Designing a minibinder for a DUF5076 protein

A tryptophan sits in a loop of the DUF5076 domain-containing protein from Parvularcula marina, with acidic residues nearby and a partly hydrophobic helix just beyond. This site is the target of an 84-residue helical minibinder. All structures and binding changes here come from a computer model, and none is measured.

Target sequence: MVCRTAKGPTQMNDSSPELDVDKSIREAEDARELARVWVANQQLAVVFDETLWDDPAAWGIFLADFMRHIRDAYVDRHGSPPEEVMKRIGEGLRAELASAEA

Starting binder: SREEYRRQLREFGRQLRRWERIRPQFSPELQAFLGLVRYLFGKFEENLDDPESSPEAIAVMYRVLRTEMRRLEREAEEELRRRQ

A model of the two together, with the target as the first chain:
Amino acid sequence: MVCRTAKGPTQMNDSSPELDVDKSIREAEDARELARVWVANQQLAVVFDETLWDDPAAWGIFLADFMRHIRDAYVDRHGSPPEEVMKRIGEGLRAELASAEA
Amino acid sequence: SREEYRRQLREFGRQLRRWERIRPQFSPELQAFLGLVRYLFGKFEENLDDPESSPEAIAVMYRVLRTEMRRLEREAEEELRRRQ
Repeated sequence: MVCRTAKGPTQMNDSSPELDVDKSIREAEDARELARVWVANQQLAVVFDETLWDDPAAWGIFLADFMRHIRDAYVDRHGSPPEEVMKRIGEGLRAELASAEA
Repeated sequence: SREEYRRQLREFGRQLRRWERIRPQFSPELQAFLGLVRYLFGKFEENLDDPESSPEAIAVMYRVLRTEMRRLEREAEEELRRRQ
């Protein structure tokens, strides 16, 4: 009997699962995928169309909206206070940006 | 001022509704871009309605929306011209 699941972590890392996209999004006529974001080889791997908007500040608006979606997920799943979730997200962001000068 | 930005928002809204009426005549790429501009429009509207938004934040969002609205207009007019 040949079974790949009998091996250790190597079989568990055989492939990374792609996140599912809801049927309502897949069927929307105006849907546009903005980016694919992965962590692979201990690094962030991002695929996106840099010509999506002419003004790069539009990406900033999107990023803030994404942060609010993350906040809402913590609230919905964990009962977390929204202000504390947003504070913690912001602390991580500011800490990482503070090192950008290097 | 917020009053001036609300007038701009209403003008952008009228422009977007005009394009929406003829959206099926556009290429799939332009239809998708129209959706992206409408997303930015919604964010500008939300920002204007938030009393805690700073004048600087509102100005940034206005400039973003204006930039993308101008691109939308150019591309829409070009596609309509090619259709004659």

The starting binder lays its second and third helices against that tryptophan, W53, and the adjoining target helix. Replacements are always in the binder, and each candidate is built from, and compared with, the best design so far.

1. Binder L40, in helix 2, rests on target W53, A58 and I61. Binder E68, in helix 3, lies against target W53 and D54 and hydrogen-bonds to the backbone of D54 and D55. Does L40F/E68S leave predicted binding better or worse? Result: Worse. The model finds no reliable placement for the binder. Phenylalanine may crowd the hydrophobic patch, or serine may be too short to reach the loop.

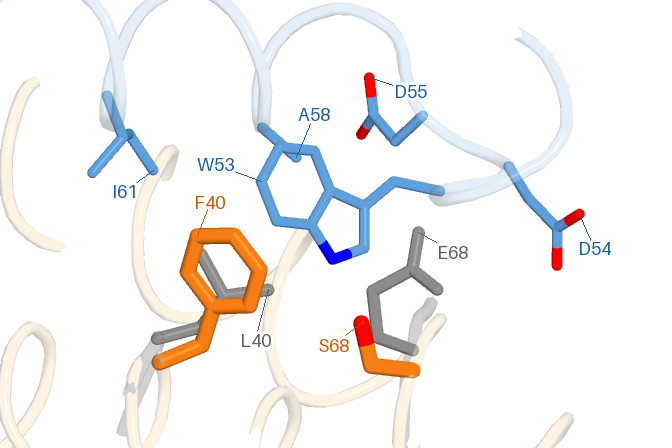
L40F/E68S near target W53, D54, D55, A58 and I61, with old side chains gray, new ones orange and target residues blue. In every panel, a dashed line is a polar contact in that particular model; some don't hold up in repeat predictions, and the text doesn't count them.

2. Binder V64, in helix 3, nestles against target A57, A58 and I61, a turn away from the binder's loop-gripping E68. Would V64Y/E68Y be a step backward in predicted binding? Result: Yes, a large one. No trustworthy complex emerges, perhaps because the bulky rings cannot fit where the helix lies close to the target.

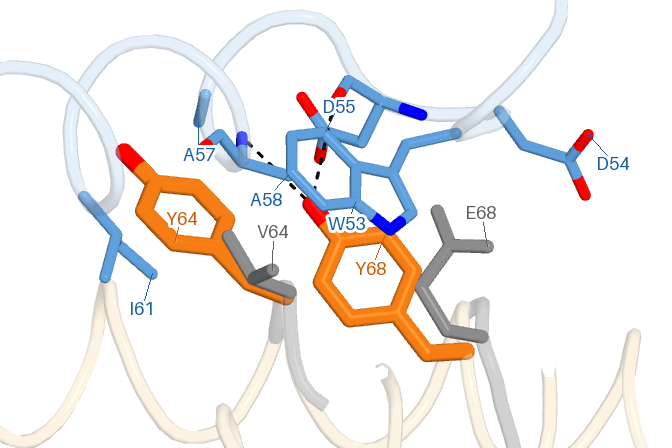
V64Y/E68Y near target W53, D54, D55, A57, A58 and I61.

3. Binder R23, in helix 1, grazes target E29, while binder L36, in helix 2, contacts target R32, L52 and W53. Is R23G/L36Y/E68L, which also removes the glutamate at the loop, predicted to make the binder stickier? Result: No, likely less sticky. The binding position becomes uncertain. Leucine's side chain cannot hydrogen-bond to the loop, though the other replacements may share the blame.

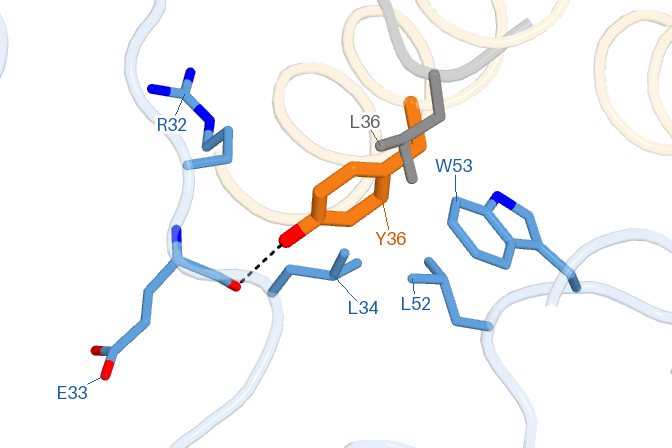
L36Y near target R32, L52 and W53.

4. Binder Y39, in helix 2, touches and hydrogen-bonds to target D65, and binder R63, in helix 3, brushes target D55. With the loop-binding glutamate shortened too, is Y39R/R63P/E68D expected to bind better or worse? Result: Far worse. The model cannot place the binder with confidence. Proline lacks the backbone NH that a helix relies on, so it may distort helix 3, but its effect is not isolated.

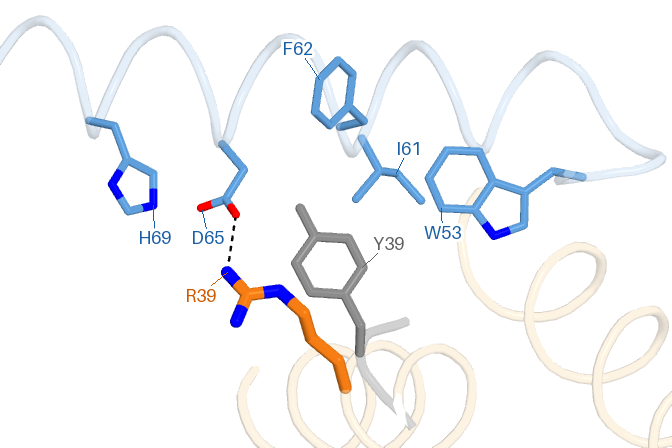
Y39R near target W53, I61, F62 and D65.

5. Binder A32, in helix 2, rests against target R32, and binder R74, in helix 3, forms a salt bridge with target D54. Would A32D/R74H set predicted binding back? Result: No, it is more like standing still. The aspartate only skims target A31 and R32, and the histidine makes no lasting contact. The lost salt bridge seems dispensable, perhaps because binder R71 also pairs with target D54.

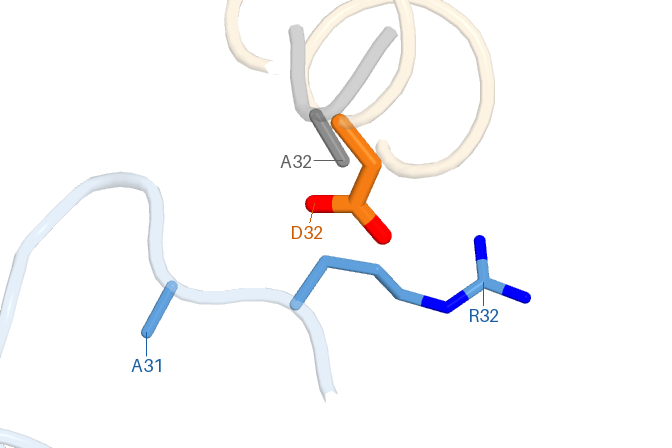
A32D near target A31 and R32.

6. Neither binder E20, in helix 1, nor binder Q31, in helix 2, has a steady hold on the target. Is E20R/Q31M expected to make the binder stickier? Result: Yes, likely stickier, and it becomes the best design so far. The methionine just reaches target E29 and D30, and the arginine has no stable partner. These contacts explain little, though trading negative charge for positive may suit this acidic loop.

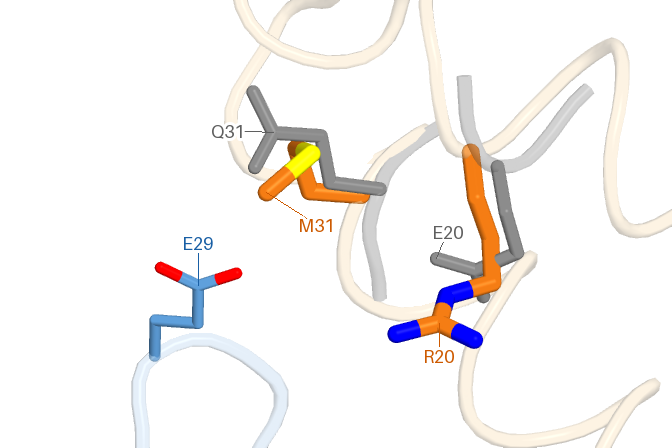
E20R/Q31M near target E29.

7. In this design, binder A32 touches target R32, and binder L36 lies on target L52 and W53. Does A32G/L36P make modelled binding better or worse? Result: Better, and both replacements are carried forward. The glycine's backbone hydrogen-bonds to target R32, and the proline sits against target R32, L52 and W53. Binder R20 and R23 gain salt bridges to target E29 and D30 respectively, and binder F33 meets target L52. Glycine and proline usually destabilize helices, but here they may let the start of helix 2 settle closer to the target.

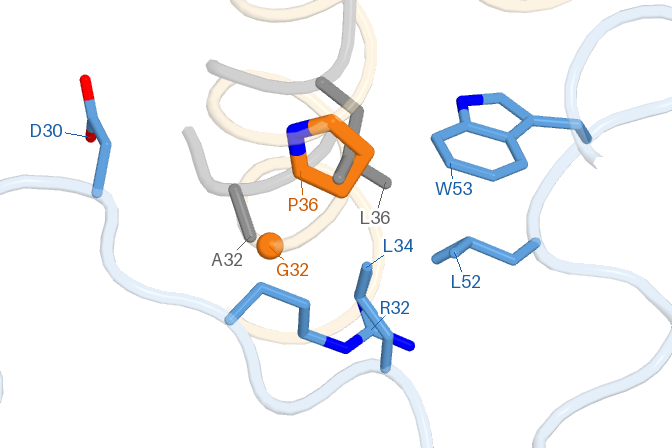
A32G/L36P near target D30, R32, L52 and W53.

8. Binder F33, in helix 2, leans on target L52. In helix 3, binder M61 touches target I61 and binder E68 holds the loop backbone. Would F33I/M61Q/E68R be a step backward in the predictions? Result: Yes, binding worsens. The isoleucine leaves target L52, while the glutamine still meets target I61. The arginine stays on target W53 but bonds to the backbone of L52 instead of D54 and D55. Losing the original loop grip and some hydrophobic surface may both matter.

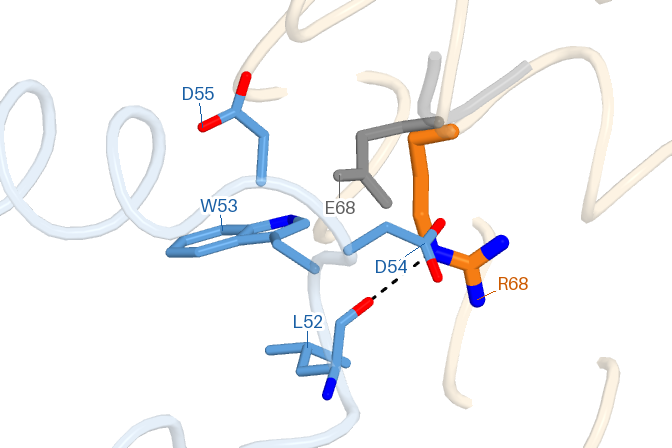
E68R near target L52, W53, D54 and D55.

9. Binder P36 contacts target R32, L52 and W53, and binder E68 bonds to the loop despite the like charge of target D54. Is P36L/E68Q likely to make the modelled binder stickier? Result: No, likely far less sticky. Leucine touches the same residues, but the binder shifts, and glutamine keeps the backbone bond to target D54 while losing that to D55. Binder G32 loses its hydrogen bond, and binder R20 and R23 lose their salt bridges to target E29 and D30 respectively. Any relief from charge repulsion seems outweighed.

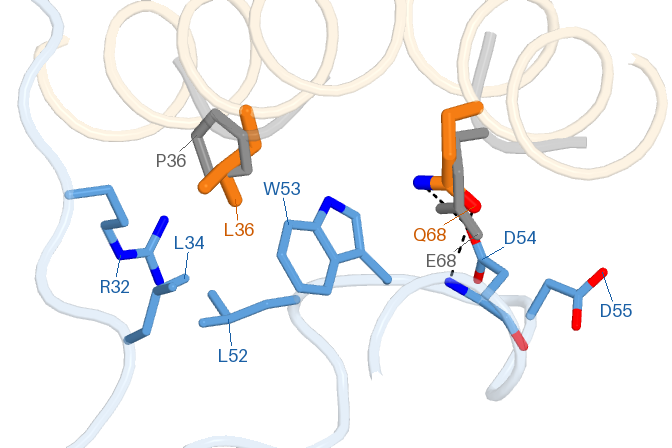
P36L/E68Q near target R32, L52, W53, D54 and D55.

10. Binder P36 sits among target R32, L52 and W53, and binder R74 pairs with target D54. Is predicted binding better or worse with P36L/R74I? Result: Worse. The isoleucine has no steady partner, and although leucine keeps the proline's contacts, the same links from binder G32, R20 and R23 vanish again. Since removing R74 was tolerated in candidate 5, losing the proline is the likelier cause.

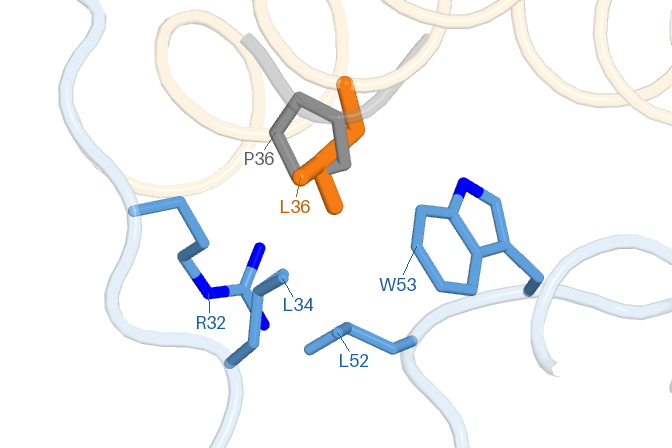
P36L near target R32, L52 and W53.

11. Binder R23 forms salt bridges with target E29 and D30, while binder N47, in helix 2, has no regular contact. Would R23L/N47A be a step backward for expected binding? Result: No, it stays about level. Neither new residue engages the target. Salt bridges at the edge of an interface compete with water, which may be why these are worth little.

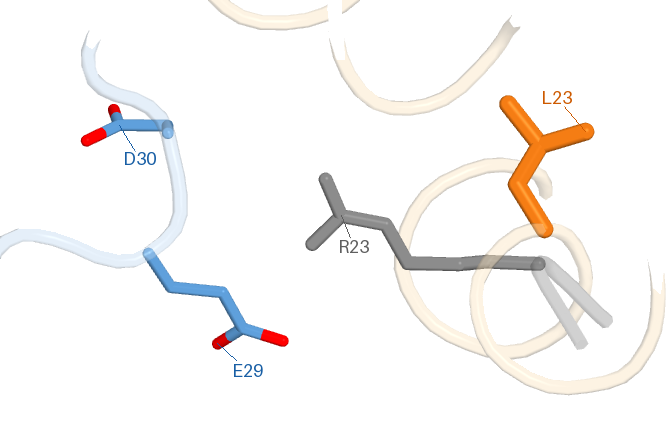
R23L near target E29 and D30.

12. Binder R23 pairs with target E29 and D30, and binder E68 reaches the backbone of target D54 and D55. Is R23Q/E68D predicted to give a stickier binder? Result: No, likely less sticky. Glutamine hydrogen-bonds to target E29. Aspartate keeps the backbone bond to target D54, but it no longer bonds to D55, and binder T67 loses touch with D55 too. As R23 has just proved replaceable, the shorter reach at position 68 is the main suspect.

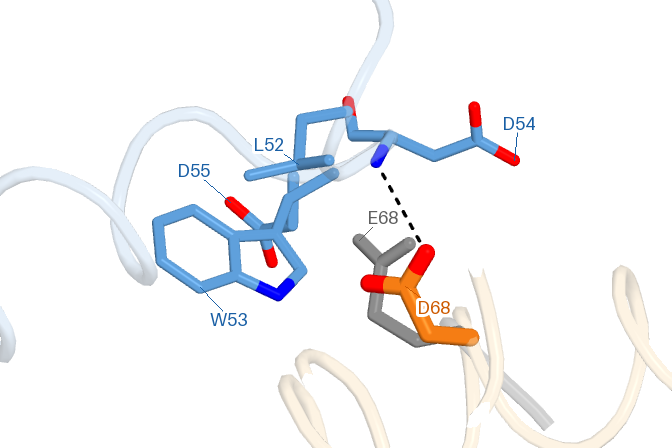
E68D near target W53, D54 and D55.

13. Binder F33 rests on target L52, binder R38 in helix 2 pairs with target D30, and binder E68 holds the loop. Does F33E/R38H/E68I bind better or worse in the model? Result: Worse. The new glutamate only grazes target R32, histidine loses the salt bridge, and isoleucine scarcely meets target L52, W53 and D54. Each replacement gives up a contact, so the cost may be shared.

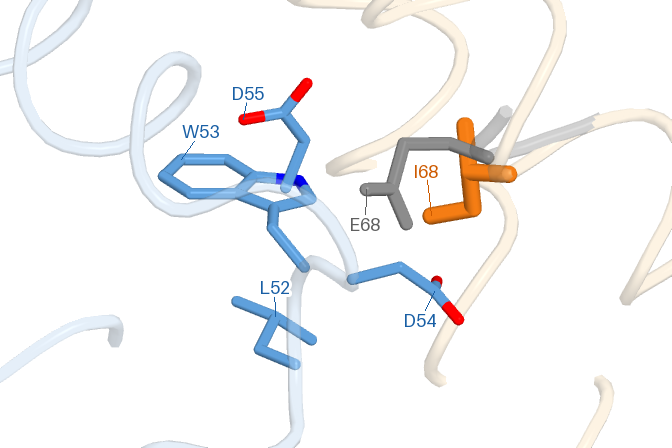
E68I near target L52, W53, D54 and D55.

14. Binder G32 bonds through its backbone to target R32. Binder K43, in helix 2, lies on target I61 and forms a salt bridge with D65, close to the positive charge of target R68. Would G32W/K43Y set predicted binding back? Result: Yes, by a long way. Tryptophan rests on target R32 without the backbone bond, and tyrosine keeps the packing but offers target D65 only a hydrogen bond. Added bulk at 32 and lost charge pairing at 43 are both plausible causes.

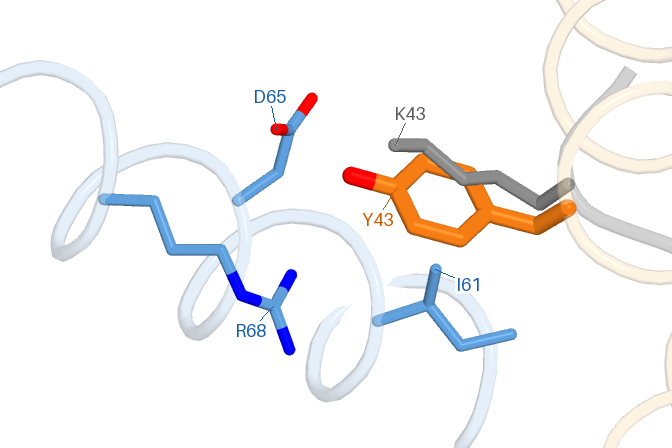
K43Y near target I61, D65 and R68.

15. Binder M31 now has no steady contact, binder F33 lies on target L52, and binder M61 meets target I61. Is M31R/F33Y/M61I expected to make the binder stickier? Result: Yes, likely stickier, and this is now the best design so far. Arginine finds no fixed partner, tyrosine lightly touches target R32, L52 and W53, and isoleucine keeps the contact with target I61. Binder R23 now bonds to the backbone of target E29, while R23 and R74 lose salt bridges. The contacts do not explain the gain, though added positive charge may help.

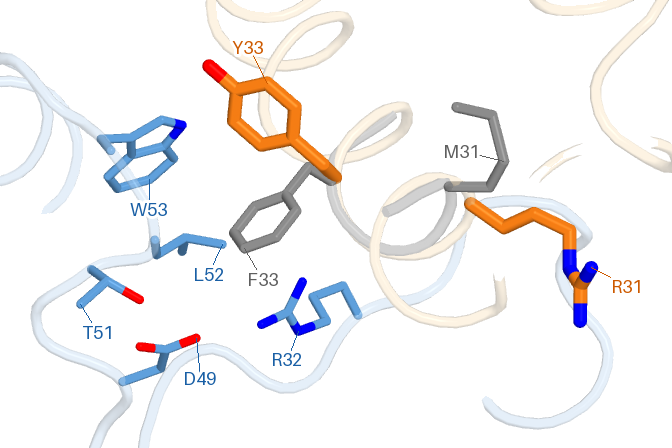
M31R/F33Y near target R32, T51, L52 and W53.

16. Binder Y39 now lies against target W53 and F62 and hydrogen-bonds to D65, while binder V60, in helix 3, makes no steady contact. Does Y39W/V60L leave predicted binding better or worse? Result: Worse. Tryptophan spreads over target W53, I61, F62 and D65 but lacks the hydrogen bond, and leucine brushes target A57. Binder L40 loses target I61, suggesting that the larger ring displaces useful packing.

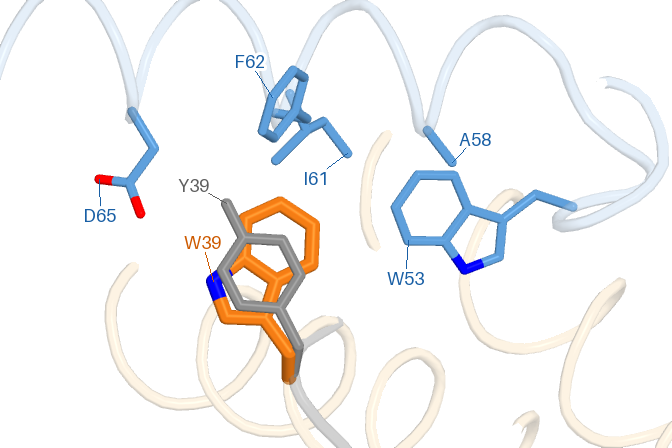
Y39W near target W53, I61, F62 and D65.

17. Binder F12 and W19, both in helix 1, have no lasting contact with the target. Would F12Y/W19Y be a step backward for modelled binding? Result: No, more like standing still. Neither tyrosine engages the target, as might be expected of aromatic swaps outside the interface.

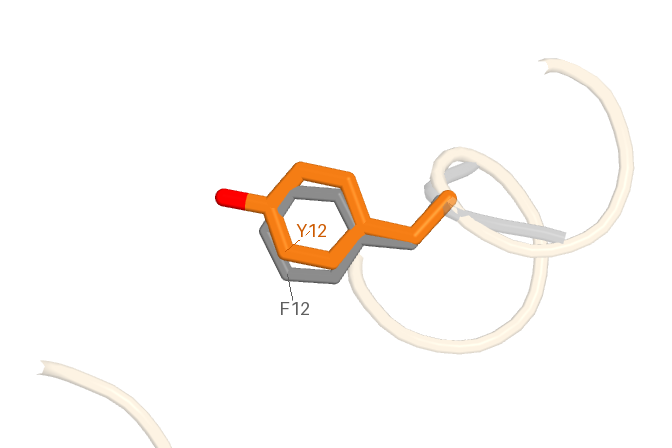
F12Y, with no target residue close enough to be drawn.

18. Binder R23 hydrogen-bonds to the backbone of target E29, and binder R63 just touches target D55. Is R23L/R63E predicted to make the binder stickier? Result: No, likely less sticky. Leucine loses the bond, and glutamate still grazes target D55. R23L was tolerated in an earlier design, so placing a negative charge near this acidic loop may be the problem, although the arginine's backbone bond could also count.

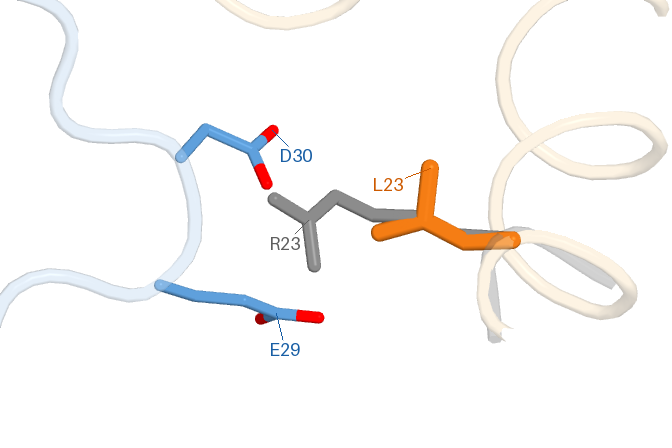
R23L near target E29 and D30.

19. Binder G32 bonds to target R32, and binder E68 to the backbone of target D54 and D55. Is binding expected to be better or worse with G32D/E68R? Result: Far worse. Aspartate keeps the backbone bond to target R32. Arginine gains a salt bridge with target D54 but bonds to the backbone of T51 and L52 instead, while binder R71 loses target T51 and binder L40 loses target I61. The new arginine may compete with binder R71 and unsettle the fit, despite the attractive charge pairing.

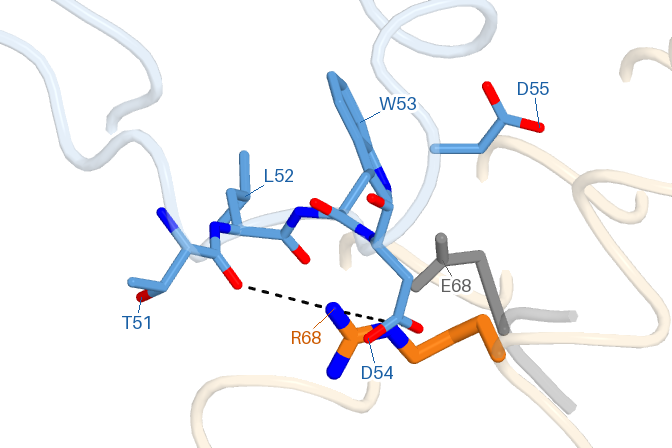
E68R near target T51, L52, W53, D54 and D55.

The best design overall is candidate 15, which carries E20R/Q31R/A32G/F33Y/L36P/M61I relative to the start. It is predicted to bind far better than the starting binder, and the model is confident of its interface.

Final binder: SREEYRRQLREFGRQLRRWRRIRPQFSPELRGYLGPVRYLFGKFEENLDDPESSPEAIAVIYRVLRTEMRRLEREAEEELRRRQ

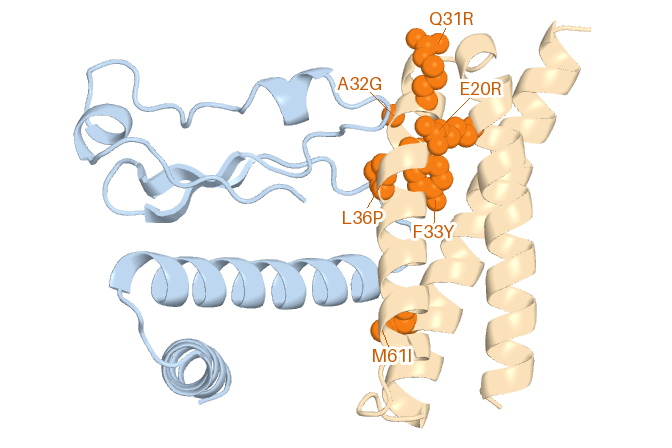
The final complex, with the target pale blue, the binder pale orange and side chains that differ from the start shown as orange spheres.

What does this target want from a binder? The predictions favor compact hydrophobic side chains at binder positions 40, 61 and 64, covering target W53, A57, A58 and I61. Beside them, they favor tyrosine at 39 and lysine at 43, both engaging target D65. Glycine at 32 with proline at 36 suits the surface formed by target R32, L52 and W53.

At the target's W53 loop, they favor glutamate at binder position 68, long enough to bond to the backbone of target D54 and D55, with binder R71 supplying the salt bridge to D54. Every candidate that replaces E68 is predicted to bind worse, although each also carries other changes. Arginines at binder positions 20, 23 and 38 suit target E29 and D30, but peripheral salt bridges such as those of binder R23 and R74 appear expendable.

The predictions argue against larger rings at binder positions 32, 39, 40, 43 and 64, proline or an acid at 63, and a return to leucine at 36. They also caution against giving up the backbone bonds of binder E68 for a better-looking match of charges.